Substitutions in a nanobody against a Coemansia thioredoxin domain-containing protein

The starting design was a 121-residue nanobody that lay against a strand and a neighbouring helix of a thioredoxin domain-containing protein from Coemansia. All structures and binding outcomes here were computed, not measured. Numbering runs sequentially along each chain, rather than by an antibody scheme.

Target: MPVTQISDLDELRTAIRSNDRVIVNFGAGCCKNCQIMEPIYDKLSNEYSNIVFISVPIDNDEAVVKKYKIEVIPTFKFFEHSVEAGEVTGAIVCALMKGVKMLTAV

Starting binder: QVQLVETGGGSVQAGDSLTLSCAASERVISTLNVGWYRQVPGKEREPVAALFASNDDTNYADSVEGRFTISRDNAKNTMYLRMSSLKPEDTAVYYCAASPSNFVFGPDAYWGQGTQVTVSS

Predicted structure:
């Protein structure tokens, strides 16, 4: 499935609550590490159709930054049944893969 | 080798409270990310709560938010799940988990053997 772009905090909360397995990539278009991770994130979204992959641009979005305590971009947060149970700070491919493995565990 | 042991499960009536405990064999509760999930046999696991060690940030499933509280007692090397306003749909086997990574229920996590919670209407 294509990555879902969400910029509204209420829409993001609804997506996390409405789906069993969600990954959220907090980033920005001008961020080099975010650009490095983008093709990897896109590939994963097509490989794992049972996970909803979301991208959230945090440019000038203080509400999202404060709510999710984003200090470094990219930051990936992992939600299983609406529980935030995983996090990757920075452009770390192997950590992103561990989070996907957590969400696909039965 | 870390071993986790859950206690405190049992049978209660709807509306009651129950506190589960999870004791670790090694002093890891203060340093590991911890959580609880539950499972009804034949169904997928359902995470209910997670607590990150670095900032004590707690996260809950929508189905239990406001009713369940995860906490830890580092001196006793034990974590807890306080469950209030219990409902029949909370009936499950409850498992604790402790993970050295930022993936509380990930492949590196240690798991307990579970404790049954049964809630009658």
């Amino acid at each position: 499935m294509p990555v879902t772009q969400i910029s509204d905090l209420d829409e993001l909360r609804t997506a996390i609550r409405s789906n069993d397995r969600v990954i959220v990539n907090f980033g920005a278009g001008c961020c080099k590490n975010c650009q490095i991770m983008e093709p990897i994130y896109d590939k994963l979204s097509n490989e794992y159709s049972n996970i909803v992959f979301i991208s959230v641009p945090i440019d000038n979005d203080e509400a999202v930054v404060k709510k999710y305590k984003i200090e470094v971009i990219p930051t990936f947060k992992f939600f299983e049944h609406s529980v935030e149970a995983g996090e990757v700070t920075g452009a770390i491919v192997c950590a992103l893969m561990k989070g996907v493995k957590m969400l696909t565990a039965v | 080798q870390v071993q986790l042991v859950e206690t405190g499960g049992g049978s209660v009536q709807a509306g009651d409270s129950l506190t589960l405990s999870c004791a670790a064999s090694e002093r890891v509760i203060s340093t590991l990310n911890v959580g609880w999930y539950r499972q009804v046999p034949g169904k997928e696991r359902e995470p209910v709560a997670a607590l990150f060690a670095s900032n004590d940030d707690t996260n809950y499933a929508d189905s239990v938010e406001g009713r369940f509280t995860i906490s830890r007692d580092n001196a006793k090397n034990t974590m807890y799940l306080r469950m209030s306003s219990l409902k029949p749909e909370d009936t499950a086997v409850y498992y604790c988990a402790a993970s050295p990574s930022n993936f509380v229920f990930g492949p590196d996590a240690y798991w307990g053997q579970g404790t049954q919670v049964t809630v009658s209407s």

In the binder's CDR3 loop, N102 and V104 made backbone hydrogen bonds with target E87 and A85. Between them, F103 lay among target strand residues F78, G86 and V88 and helix residues A95, K98, G99 and M102. In CDR2, F52 and N59 rested on target E84, and D57 formed a salt bridge with target K69. Framework residues E44, R45 and D62 paired with target R21, E80 and R17, respectively. Each round modified the incumbent, the best design so far.

In round 1, N102Q with F105R was predicted to enhance affinity over the starting design. Binder Q102 kept the backbone bond to target E87. Binder F105 had rested on target A85 and M102; arginine retained the M102 contact, formed a salt bridge with target E80 and hydrogen-bonded to the target backbone at M102 and A105. Its long stem and charged tip probably suited this mixed surface, although neither substitution was tested alone. Both were carried forward.

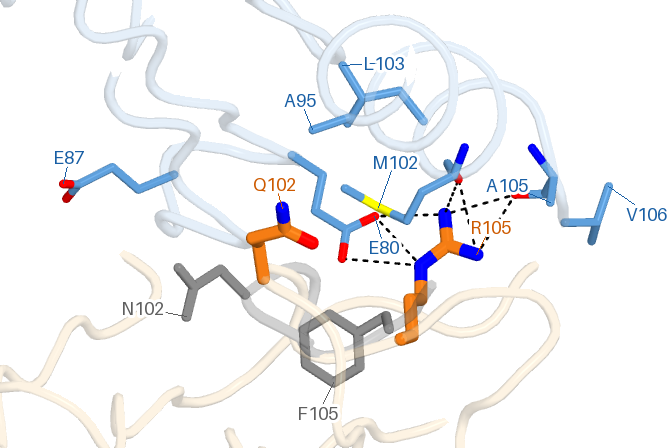
F105R and N102Q near target E80, E87 and M102, with old side chains gray, new ones orange and target residues blue. Each close-up shows one of several predicted models, with close polar atoms joined by dashes; the discussion ignores those that don't recur across predictions.

Round 2 combined D57Q and Q102D, with weakened binding as the modelled consequence. Binder Q57 escaped the like charge of target E84 but lost the salt bridge to target K69, while binder D102 lost the backbone bond to target E87. Either loss could have been responsible.

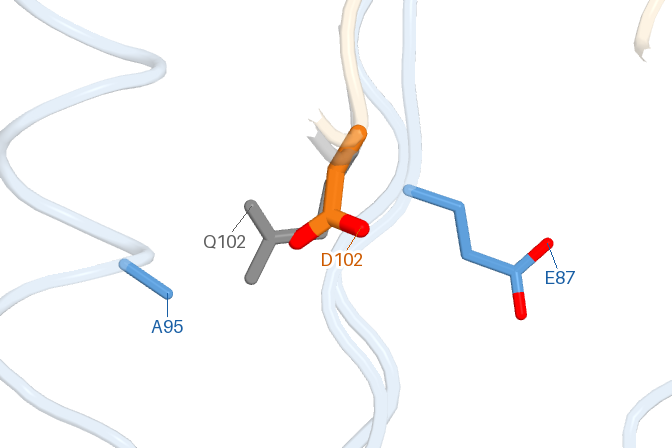
Q102D with target E87 and A95.

In round 3, D108F in CDR3 decreased predicted affinity. Binder D108 had initially paired with target K98, but had no stable partner in the incumbent, and phenylalanine found none. Binder Y37 gained packing against target E80, while the backbone bond from binder Q102 disappeared, suggesting an indirect cost.

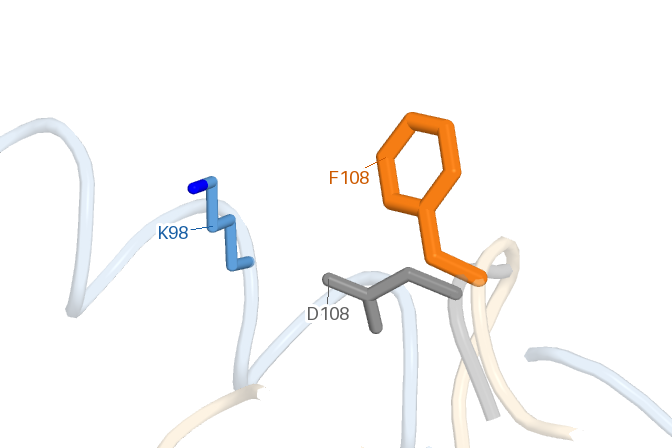
D108F with target K98.

Under D57F and N59L in round 4, the interface was expected to become much weaker. The original CDR2 residues had engaged target K69 and E84, charged partners that hydrophobic replacements would probably suit poorly. The variant could not be placed reliably, so its contacts were unknown.

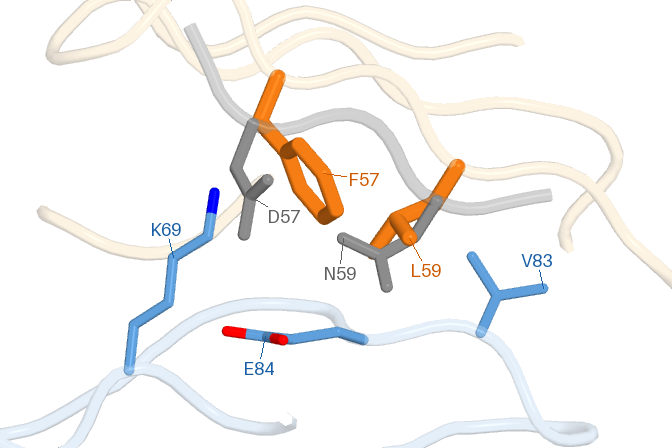
N59L and D57F with target K69, V83 and E84.

In round 5, F52R with R105F was predicted to reduce affinity sharply relative to the incumbent. Binder F52 had covered target E84, A85 and G86, whereas arginine only grazed that strand. Restoring binder F105 exchanged the salt bridge and backbone hydrogen bonds for packing on target A85. Both changes plausibly contributed.

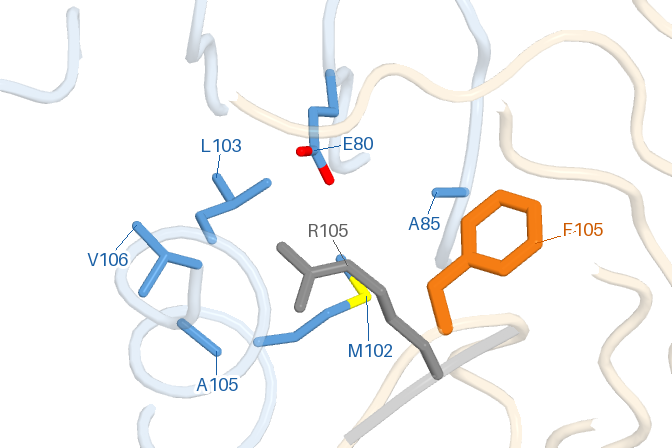
R105F with target E80, A85, M102 and A105.

The computed consequence of Q102E with R105F in round 6 was greatly weakened binding. Binder E102 lay against target E87, another acid, without the former backbone bond. Binder F105 again lacked arginine's polar contacts, and framework Y37 lost a hydrogen bond to target E80.

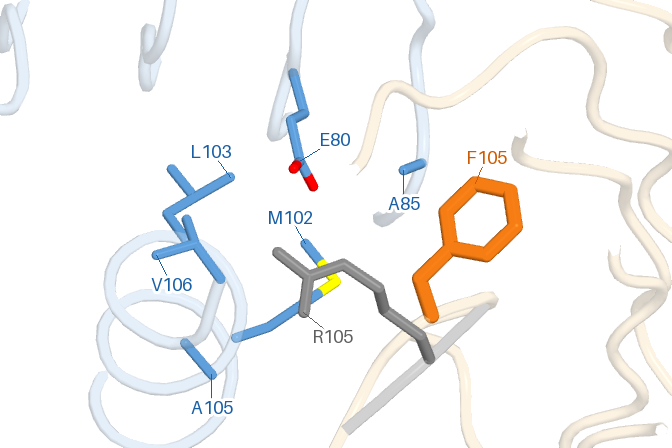
R105F beside target E80, A85 and M102.

In round 7, F52T alone greatly decreased the binder's predicted affinity. Threonine made no lasting contact where the ring had covered target E84 to G86. A broad, flat side chain appeared useful over this stretch, where small residues leave the backbone accessible.

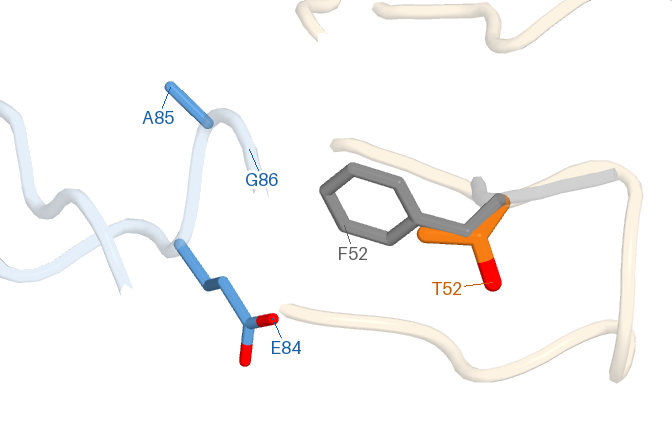
F52T with target E84, A85 and G86.

Under N59L and D108E in round 8, the modelled interface became much weaker. Binder L59 still touched target E84, binder E108 gained a salt bridge to target K98, and packing increased around target E80 and H81. Binder Q102 lost its backbone bond, but the contacts did not readily explain so large a decline.

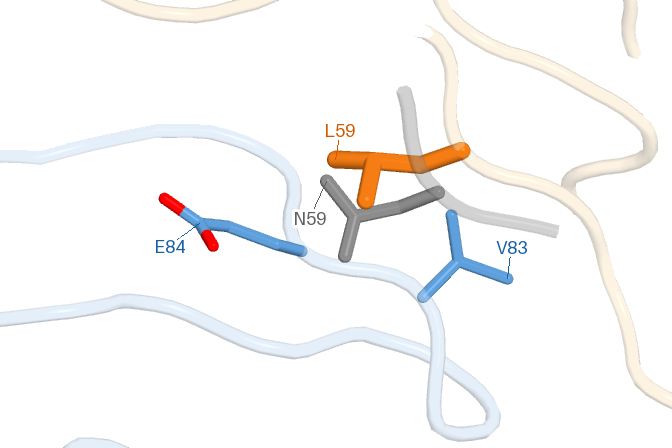
N59L with target V83 and E84.

Round 9 paired V104I with R105F and was predicted to reduce affinity substantially. Binder I104 kept the backbone bond to target A85 but lost valine's packing there. The polar contacts of binder R105 and Y37 disappeared, and binder E44 approached the like-charged target D20. Regained links from binder R45 and D62 to target E80 and S82 apparently did not compensate.

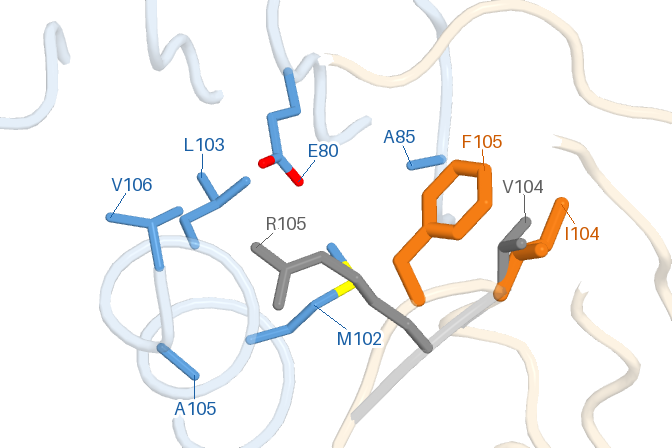
R105F and V104I with target E80, A85 and M102.

Round 10 introduced G106L in CDR3, and the computed result was far weaker binding. Glycine had only brushed target M102, and the variant had no reliable placement. The loop may have needed glycine's small size or backbone flexibility.

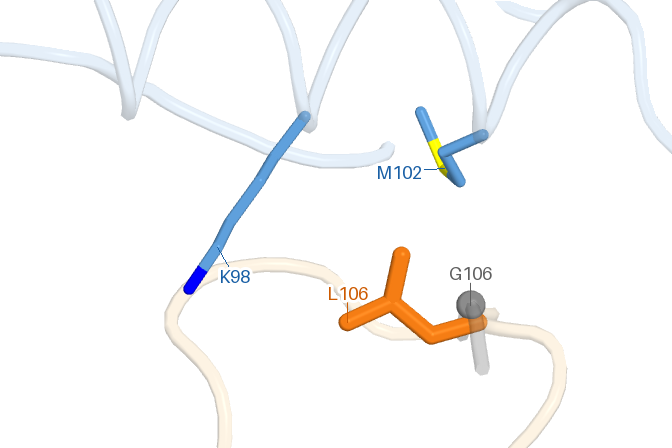
G106L with target K98 and M102.

In round 11, F52L with V104P greatly decreased predicted affinity. Both original residues had contacted target A85, but no dependable arrangement emerged for the variant. Proline lacks the amide hydrogen used in strand pairing, and leucine lacks a flat ring, so either could have been disruptive.

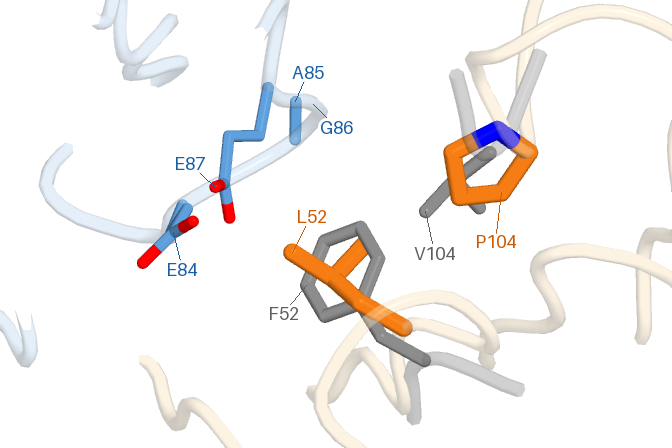
F52L and V104P with target E84, A85, G86 and E87.

Under S101P and F103Y in round 12, the interface was expected to become weaker. Neither serine nor proline at binder position 101 engaged the target consistently. Binder Y103 hydrogen-bonded to the backbone of target A95 and stayed against the helix, but lost phenylalanine's contacts with target F78, G86 and V88.

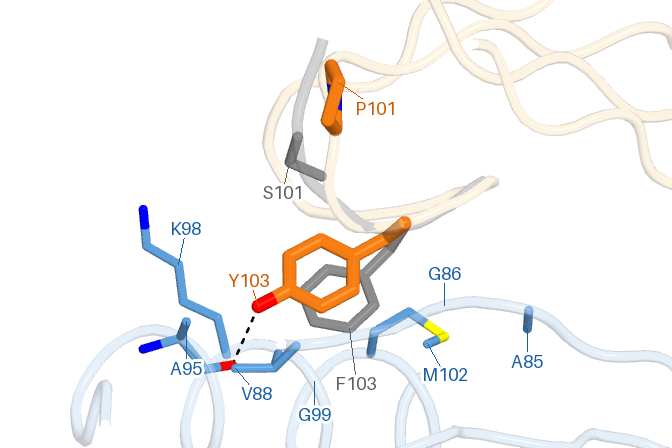
F103Y and S101P with target G86, V88, A95 and K98.

In round 13, F52W with N59G was predicted to reduce affinity markedly. Tryptophan covered the same target residues as phenylalanine, while glycine gave up the packing on target E84 and scarcely reached target V83. That loss, greater loop flexibility or the bulkier ring could have accounted for the decline.

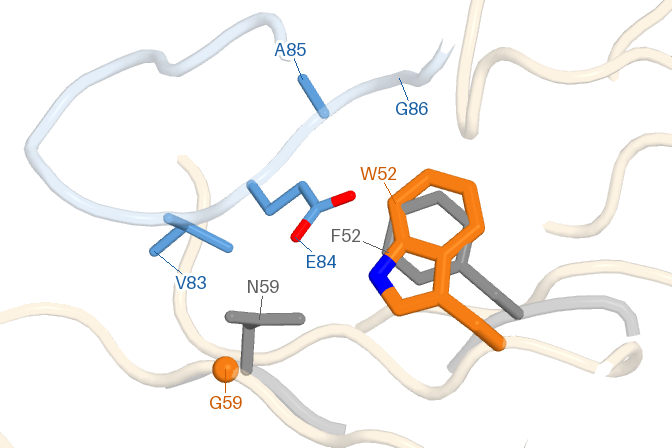
F52W and N59G with target V83, E84, A85 and G86.

Round 14 tested F103Y alone, with weakened binding as the modelled consequence. Tyrosine hydrogen-bonded to the target backbone at A95 and G99 but lost contact with target G86 and V88. The pocket apparently favored nonpolar packing across both strand and helix over added hydrogen bonds.

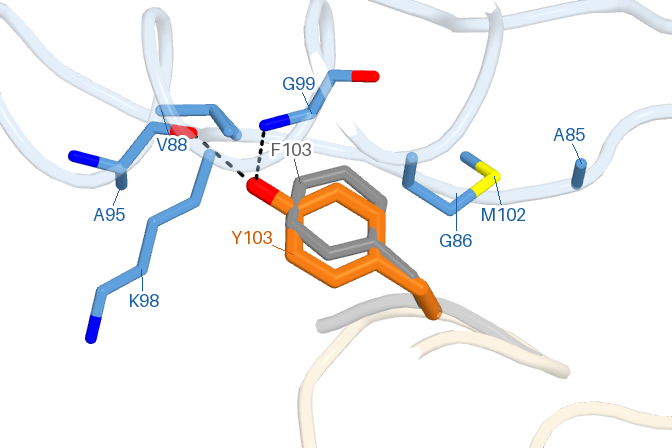
F103Y with target G86, V88, A95 and G99.

In round 15, N59S with S101D increased the binder's predicted affinity. Binder S59 preserved the packing on target E84 and added a hydrogen bond to its backbone. Binder D101 gave a previously unengaged CDR3 position a salt bridge to K98 on the target helix. Either new interaction could have helped, and both substitutions joined the incumbent.

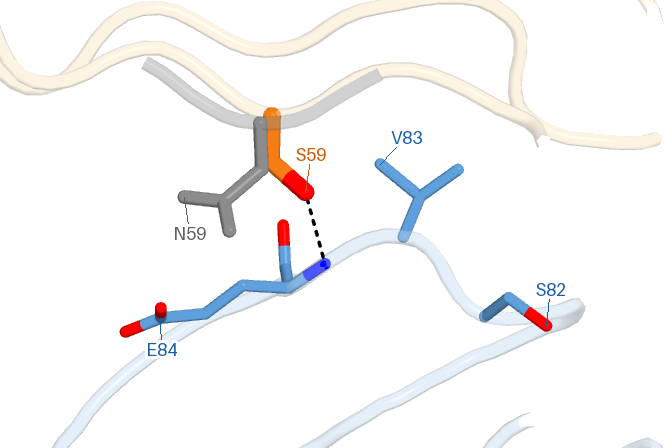
N59S with target S82, V83 and E84.

Under D57N and F103Y in round 16, the computed interface became weaker. Binder N57 replaced the salt bridge to target K69 with a hydrogen bond. Binder Y103 again traded packing on target G86 and V88 for bonds to the helix backbone, so any separate cost of D57N was unresolved.

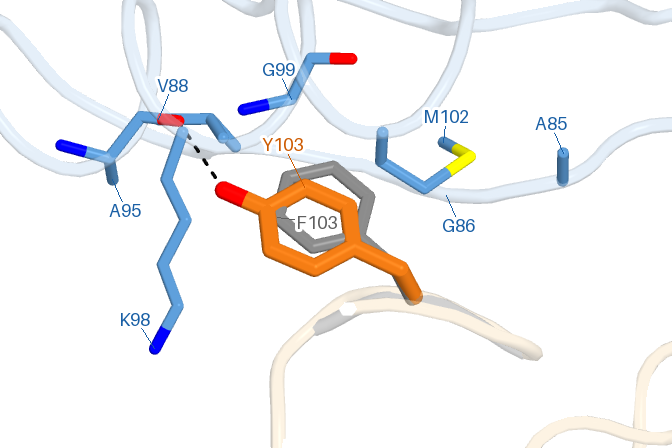
F103Y among target V88, A95, G99 and M102.

In round 17, L32Y in CDR1 was predicted to enhance affinity over the incumbent. Neither residue made persistent contact with the target, leaving the gain unexplained. The substitution was retained.

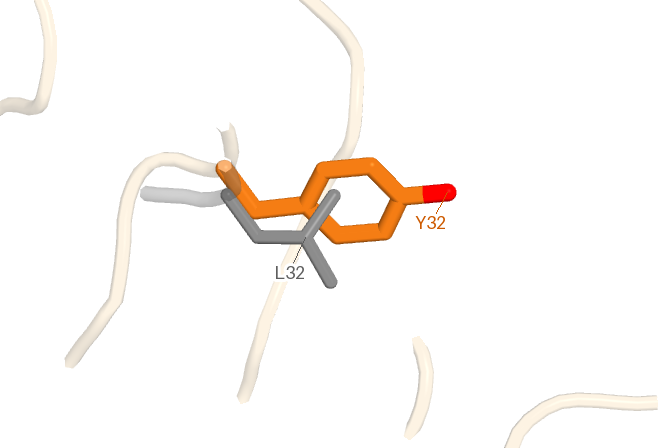
L32Y, with no target residue close enough to be drawn.

The best design carried L32Y, N59S, S101D, N102Q and F105R. It was predicted to bind far better than the starting design, and its interface was modelled with confidence.

Final binder: QVQLVETGGGSVQAGDSLTLSCAASERVISTYNVGWYRQVPGKEREPVAALFASNDDTSYADSVEGRFTISRDNAKNTMYLRMSSLKPEDTAVYYCAASPDQFVRGPDAYWGQGTQVTVSS

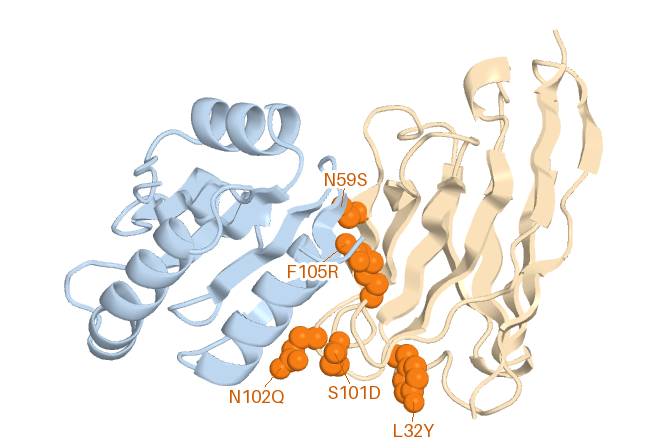
The final complex, with the target pale blue, the binder pale orange and side chains that differ from the start as orange spheres.

Overall, the predictions favored a binder whose CDR3 paired with the target strand through Q102 and V104, placed nonpolar F103 between strand and helix, and used R105 to reach target E80 and the backbone at the helix end. In CDR2 they favored phenylalanine at 52 over target E84 to G86 and, less certainly, an acid at 57 facing target K69. Small, polar binder S59 beside target E84 and acidic binder D101 beside target K98 were favored as a pair, and binder Y32 helped without steady contact.

The predictions argued against threonine at binder position 52, tyrosine at 103, leucine in place of G106 and phenylalanine at 108. Acids at 102, leucine or glycine at 59, isoleucine or proline at 104 and a return to phenylalanine at 105 were also disfavored, although each was tested only alongside another substitution.